Side-chain swaps in a nanobody against a Streptomyces MarR family protein

A site made mostly of loops poses an awkward chemical problem. Its prolines offer small nonpolar surfaces, while its exposed backbone and charged side chains are already well served by water, so a binder has to repay the cost of burying them. The site here belonged to a MarR family protein from Streptomyces, possibly just one domain of it, and the binder was a 112-residue nanobody. All structures and binding outcomes below were predicted by a model rather than measured.

Target: MSTEQVGTLIHDTELLASCRVVGVHMLLCPQPQTAVQLSKDLGMDRLTVTNALKTLEPRGLVSKDQNGLWIGKPSEPAE

Starting nanobody: EVQLVESGGGLVQAGGSLRLSCVASGITVRGRQMAWYRQPPGNERDWVATILGDLIAYADSVKGRFTVSRDNAKNTLYLQMNSLEPEDTATYYCWDIYRDIWGQGTLVTVSS

Numbering is sequential along each chain and follows no antibody scheme. Every swap was in the nanobody, and residues are the nanobody's unless marked as the target's. Each mutant was built on the running best and compared with it.

1. I97P/Y98N changed two neighbours in CDR3. I97 had rested on target I71 and K73, while Y98 lay along target K73 and S75 to P77 and hydrogen-bonded to the backbone of target P74. Computed binding went down sharply, and no reliable complex emerged. Proline may have distorted the loop, or asparagine may have covered too little surface; the pair could not be separated.

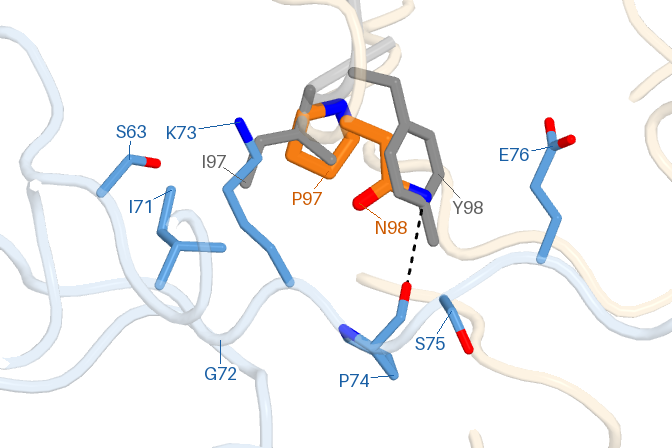
I97P/Y98N near target I71 and K73 to E76, with old side chains in gray, new ones in orange and target residues in blue. Here and below, any dashes link polar atoms that lie close in one sampled model; some don't hold up in repeat predictions, and the text doesn't count them.

2. R32Q replaced a CDR1 arginine that formed a salt bridge with target E76 and packed against target P77. The result was a large predicted loss, with the nanobody's placement left uncertain. Glutamine is polar but shorter and uncharged, so losing the ion pair was the likely cause.

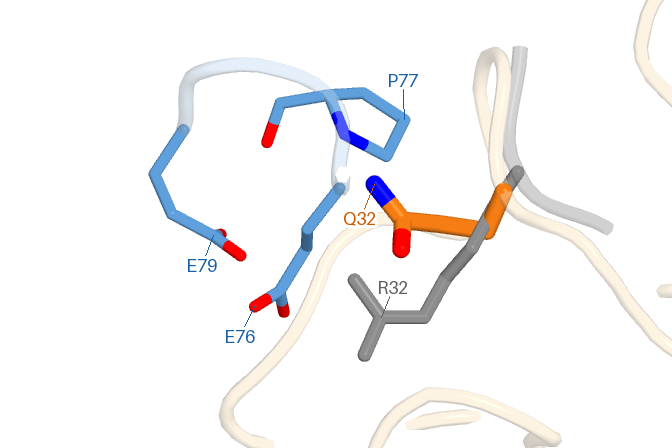
R32Q laid onto the earlier pose, beside target E76, P77 and E79.

3. Y98R exchanged the CDR3 tyrosine that lay along the target's K73 to P77 loop. This was predicted to be beneficial, and the mutant became the running best. R98 kept the hydrogen bond to the target P74 backbone and packed on target K73 and E76, while Q33 gained a backbone hydrogen bond to target E76. A long, positive side chain plausibly suited the nearby glutamate despite the like charge of target K73, although R98 formed no salt bridge in this model.

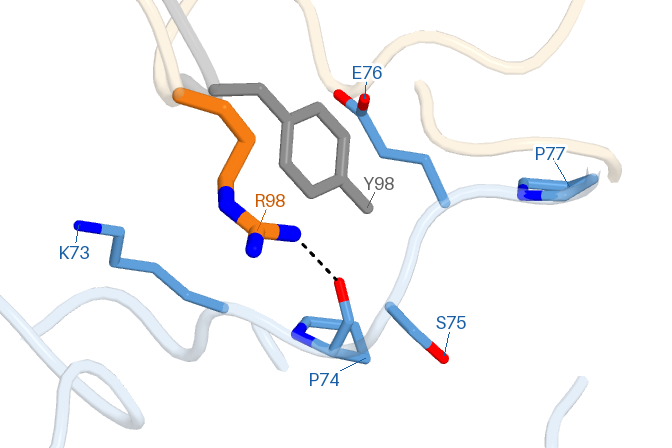
Y98R against target K73, P74, S75, E76 and P77.

4. L52N/A57W altered CDR2, where L52 had packed on target P74 and E76, and A57 on target Q31. Computed binding went up, and both swaps were carried forward. W57 covered target P30 as well as Q31, whereas N52 only grazed target M1 and P74 to E76. Framework W102 also met target Q66. A broad indole is a natural partner for a proline ring, but neither swap was tested alone.

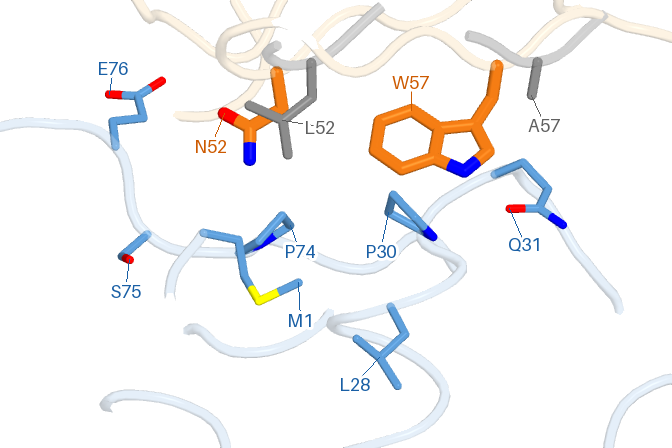
L52N/A57W among target M1, P30, Q31 and P74 to E76.

5. R30N/Q33G/L55F/R99H touched all three CDRs. R30 and L55 had no steady contacts, Q33 hydrogen-bonded to the target G72 backbone and, through its own backbone, to target E76, and R99 formed a salt bridge with that glutamate. The set gave a predicted gain and became the running best.

The nanobody shifted on the target. N30 and G33 only brushed target P77 and P74 respectively, F55 stayed free, and H99 hydrogen-bonded to target E76. Framework Y37 left target D65, but N52 now hydrogen-bonded to the backbone of target L27 and L28, and R98 had a salt bridge to target E76. The new seating may have mattered more than any one swap.

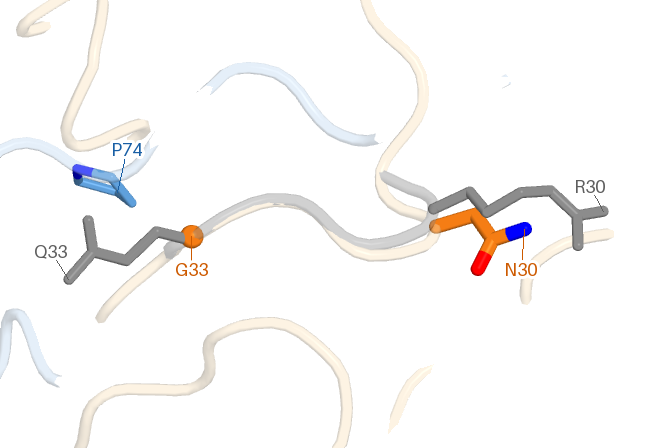
Q33G and R30N with target P74, the old binder laid onto the new pose.

6. N52Y/R98H replaced the CDR2 asparagine bonded to the target L27 and L28 backbone and the CDR3 arginine paired with target E76. The combination was predicted to be strongly deleterious, and the model found no convincing pose. Tyrosine lacks the compact amide, and histidine is short and mostly neutral, so either could have been responsible.

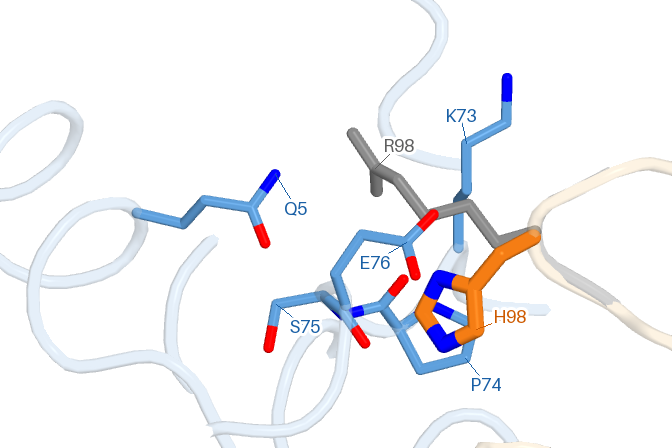
R98H laid onto the earlier pose, near target Q5 and K73 to E76.

7. N52Y was then tried alone, at the residue that bonded to the target L27 and L28 backbone and packed on target P30. Computed binding again fell steeply, without a dependable pose. This swap was therefore enough for a large predicted loss. The ring probably could neither fit the space nor reproduce the amide's hydrogen bonds at the end of the target helix.

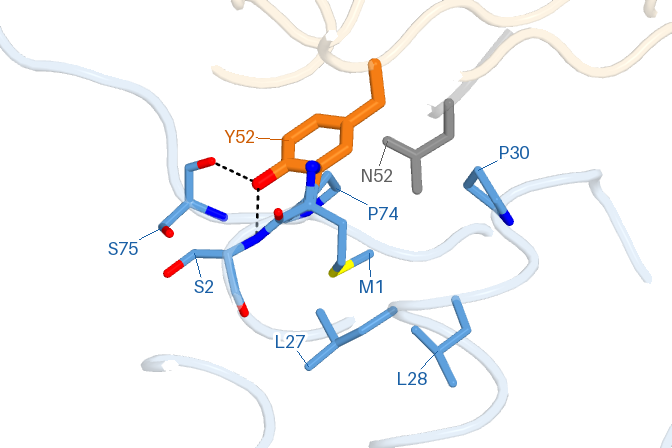
N52Y near target L27, L28, P30 and P74.

8. G31R/T50E/N52G/I97V spanned the three CDRs. G31 had skimmed target P77, T50 and I97 had packed on target Q31 and P74 respectively, and N52 had held the target L27 and L28 backbone. These swaps were expected to hurt badly, and no trustworthy complex formed. Deleting the amide was one suspect, but two new charges and a smaller residue 97 came with it.

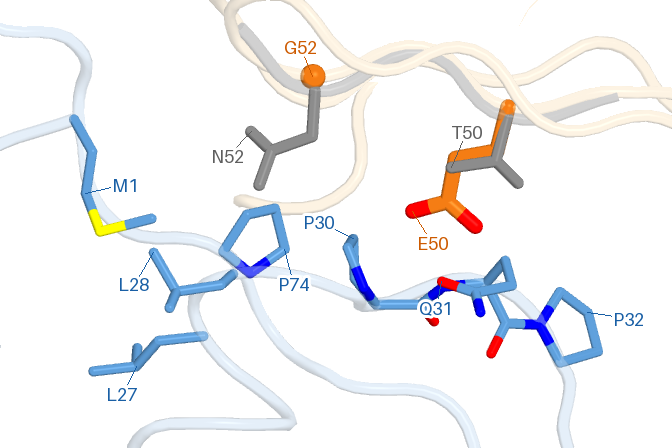
T50E and N52G laid onto the earlier pose, near target L27, L28, P30 and Q31.

9. R98T shortened the CDR3 residue that packed on target K73, S75 and E76, bonded to the target P74 backbone and formed a salt bridge with target E76. A large predicted loss followed. T98 kept the backbone bond and still touched target S75 and E76, while I97 picked up target K73. The missing charge and reach were the likely problem, since the hydrogen bond had survived.

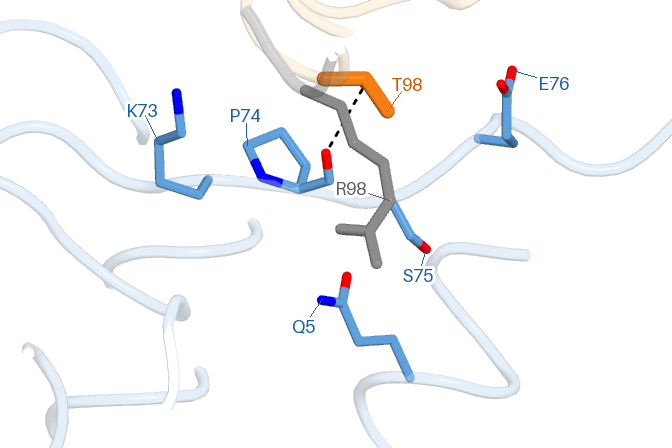
R98T beside target Q5 and K73 to E76.

10. G33L/I97T changed two residues at target P74, which G33 in CDR1 grazed and I97 in CDR3 packed against. Computed binding dropped a long way. L33 packed on target P30 and P74, and T97 only brushed target I71 and K73. The framework gained hydrogen bonds to target D65 and N67, but N52 lost both of its backbone partners. Leucine may have wedged CDR2 away, though threonine's weaker packing could also have contributed.

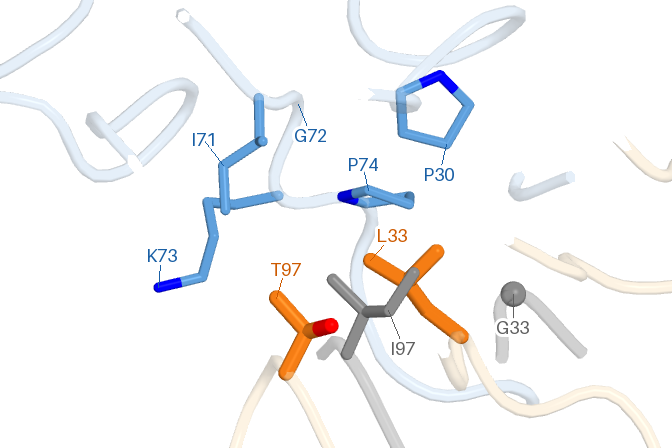
G33L/I97T among target P30 and I71 to P74.

11. N30S/R98Y altered a CDR1 residue in light contact with target P77 and restored the original tyrosine in place of the arginine paired with target E76. The pair was predicted to be highly deleterious, leaving the binding mode unresolved. Tyrosine had given a pose in the starting design, so the shifted interface may have depended more on arginine, although N30S could not be excluded.

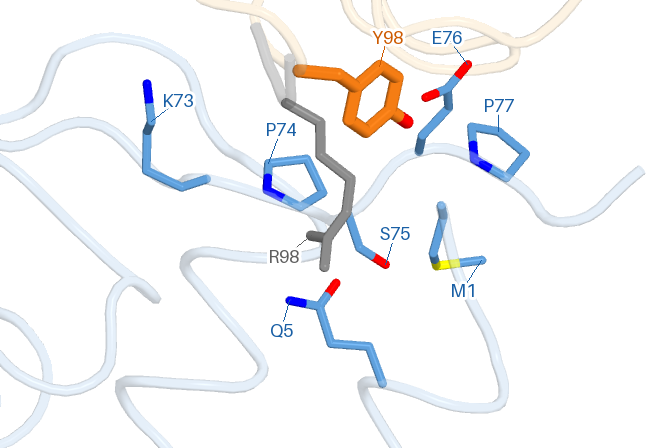
R98Y near target Q5 and K73 to P77.

12. I97L/R98P changed the CDR3 pair that packed on target P74 and gripped the loop around it. The predicted loss was large. L97 touched target P30 and P74, and R32 and H99 added packing on target E76, but P98 only skimmed target K73 to E76. Proline has neither a charge nor a backbone NH, which could explain why the salt bridge and hydrogen bond both disappeared. The effect of I97L alone remained unknown.

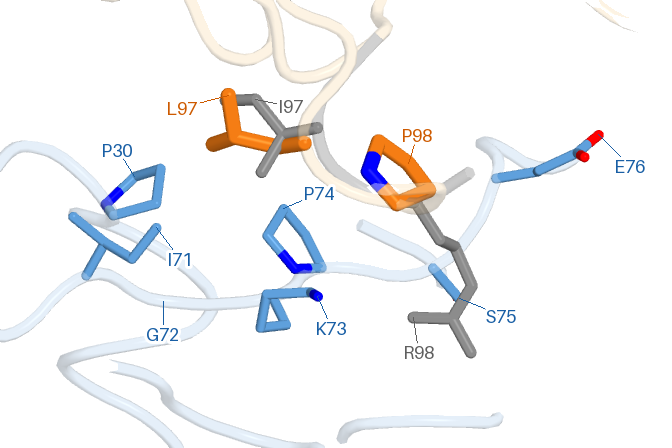
I97L/R98P against target P30 and K73 to E76.

13. G33M added a side chain to the CDR1 glycine that lightly touched target P74. It was expected to hurt. M33 packed on target P30, K73 and P74 and made a backbone hydrogen bond to target E76, but the nanobody moved. N52 lost the target L27 backbone and found that of target S75, while T50 left target Q31. As with leucine, bulk here seemed to buy local contacts at the expense of CDR2's position.

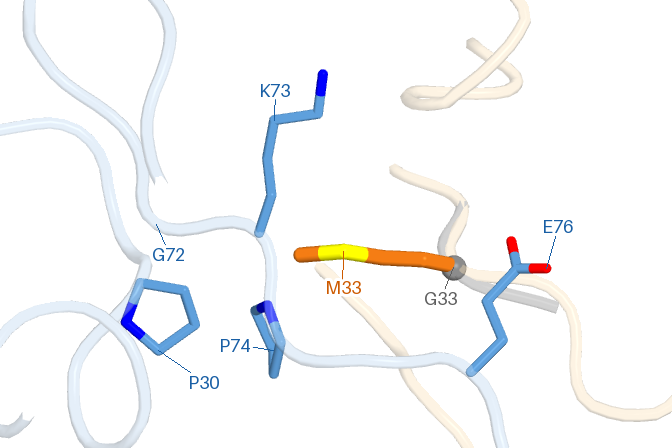
G33M with target P30, K73, P74 and E76, the old binder laid onto the new pose.

14. N52I/R98Y replaced the amide bonded to the target L27 and L28 backbone and the arginine paired with target E76. Computed binding went far down, and the complex could not be modelled with confidence. Isoleucine's side chain cannot hydrogen-bond and tyrosine is uncharged, so two polar anchors were probably lost together.

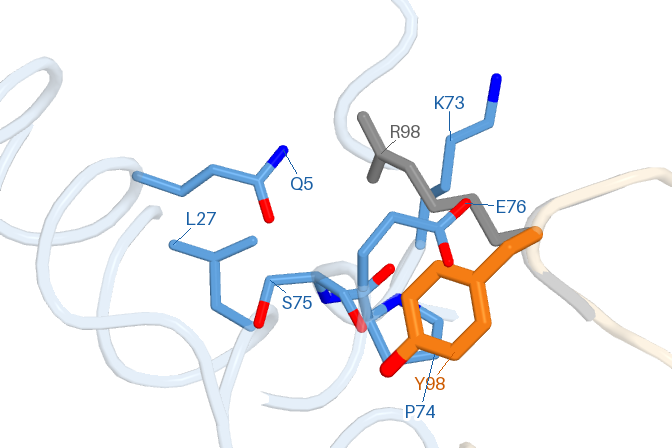
R98Y laid onto the earlier pose, near target L27 and K73 to E76.

15. N52T/R98N put small polar residues at those same contacts with the target helix end and target E76. This was predicted to be severely deleterious, with no clear docking arrangement. Polarity alone was apparently insufficient: threonine is shorter than asparagine, and asparagine lacks arginine's length and charge.

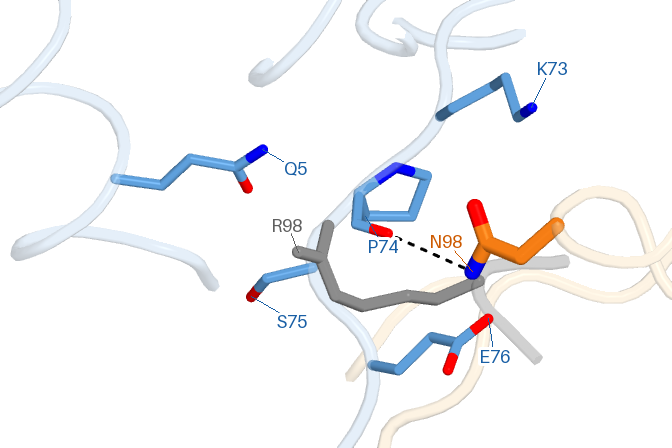
R98N beside target Q5 and K73 to E76.

16. N30Y/G31D changed two CDR1 residues that made only glancing contact with target P77. The outcome was a large predicted loss and an uncertain pose, which such slight contacts did not explain. Replacing glycine might have reshaped the loop carrying R32, or aspartate might have repelled the acidic end of the target.

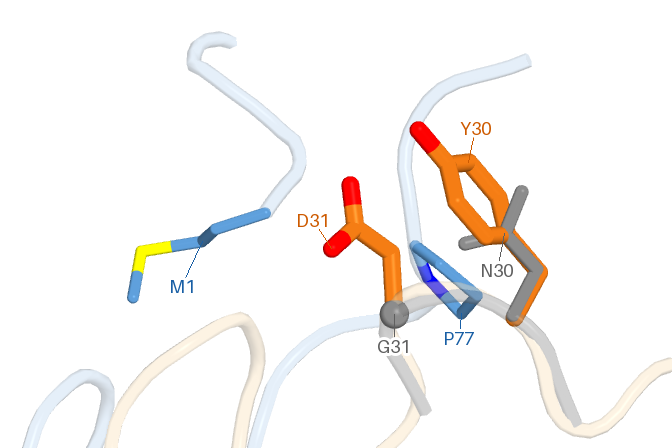
N30Y/G31D laid onto the earlier pose, with target M1 and P77.

17. R98G removed the side chain that lay along target K73, S75 and E76 and paired with the glutamate. Computed binding went down. G98 only grazed target P74 and S75, I97 moved from target P74 to K73, and H99 lost its hydrogen bond to target E76. Arginine thus appeared to support its neighbours too. The contacts did not explain why glycine cost less than threonine.

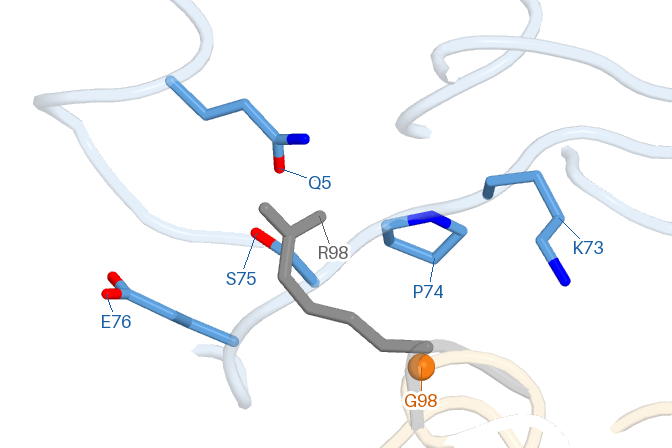
R98G near target Q5 and K73 to E76.

18. N52R/W57S changed CDR2, where N52 bonded to the target L27 and L28 backbone and W57 covered target C29, P30 and Q31. The mutant was expected to hurt greatly and yielded no credible pose. Arginine may have been too long for the asparagine's place, and serine offered little of the indole's surface.

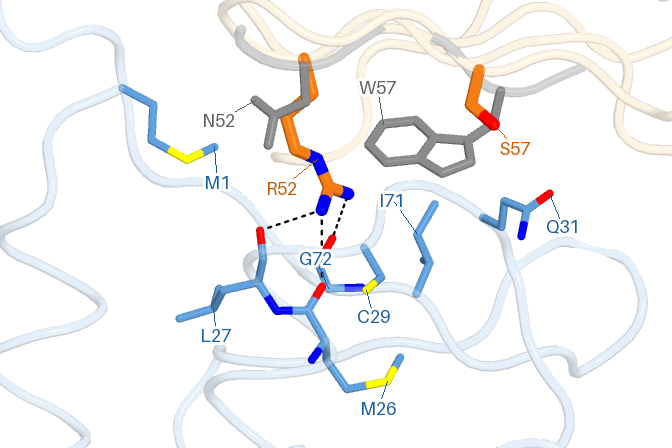
N52R/W57S near target M26, L27, C29 and Q31.

19. R32K/N52D/I97F/R98N replaced both arginines paired with target E76, the asparagine bonded to the target L27 and L28 backbone, and the isoleucine on target P74. A heavy predicted loss resulted, with no settled placement. Lysine kept its charge, but aspartate cannot normally donate hydrogen bonds to backbone carbonyls, phenylalanine added bulk, and N98 was neutral. No single swap could be blamed.

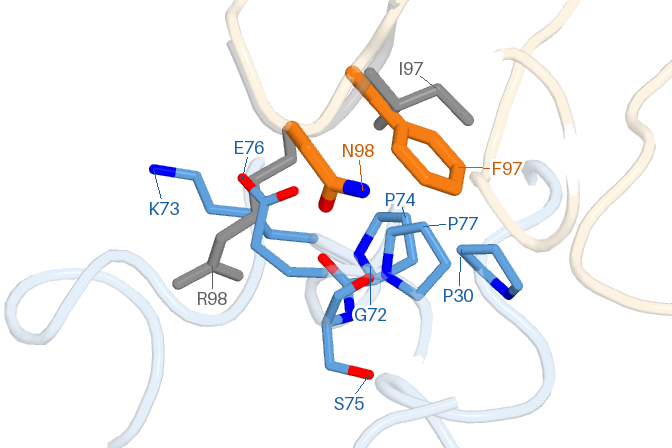
I97F and R98N laid onto the earlier pose, near target P30 and K73 to P77.

The overall best was mutant 5, carrying R30N/Q33G/L52N/L55F/A57W/Y98R/R99H. Its predicted binding was far better than that of the starting nanobody, and its interface was modelled with confidence.

Final nanobody: EVQLVESGGGLVQAGGSLRLSCVASGITVNGRGMAWYRQPPGNERDWVATINGDFIWYADSVKGRFTVSRDNAKNTLYLQMNSLEPEDTATYYCWDIRHDIWGQGTLVTVSS

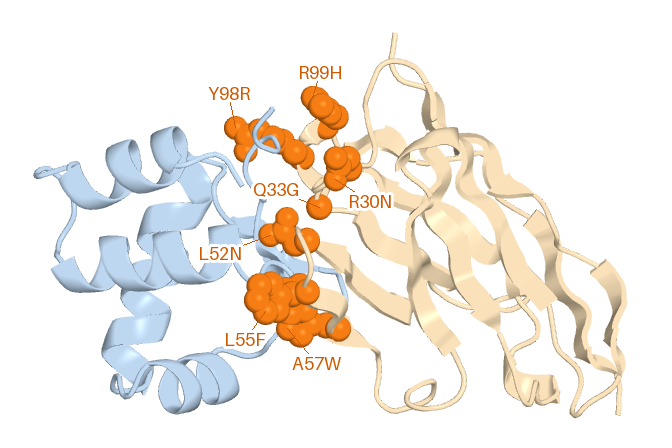
The final complex, with the target in pale blue, the nanobody in pale orange and side chains that differ from the start as orange spheres.

The predictions favored two polar anchors. One was a pair of long, positive side chains, R32 and R98, at target E76, with H99 adding a hydrogen bond and R98 also holding the target P74 backbone. The other was a compact amide, N52, against the backbone of target L27 and L28. Single swaps supported the importance of positions 32, 52 and 98.

Around these anchors, the favored design laid the indoles of W57 and W47 over target C29 to P32, with T50 on target Q31, I97 on target P74 and W95 on target I71. Framework E44 and R45 hydrogen-bonded to target Q66. None of these was tested by a single swap, so their roles were less certain.

The predictions argued against neutral replacements for either arginine, a bulky ring at 52, and methionine or probably leucine in place of G33. Mutants with proline at 97 or 98, or a charged residue at 31, also fared poorly, though always alongside other swaps. Extra packing was no predicted bargain when it pulled N52 off the target's helix end.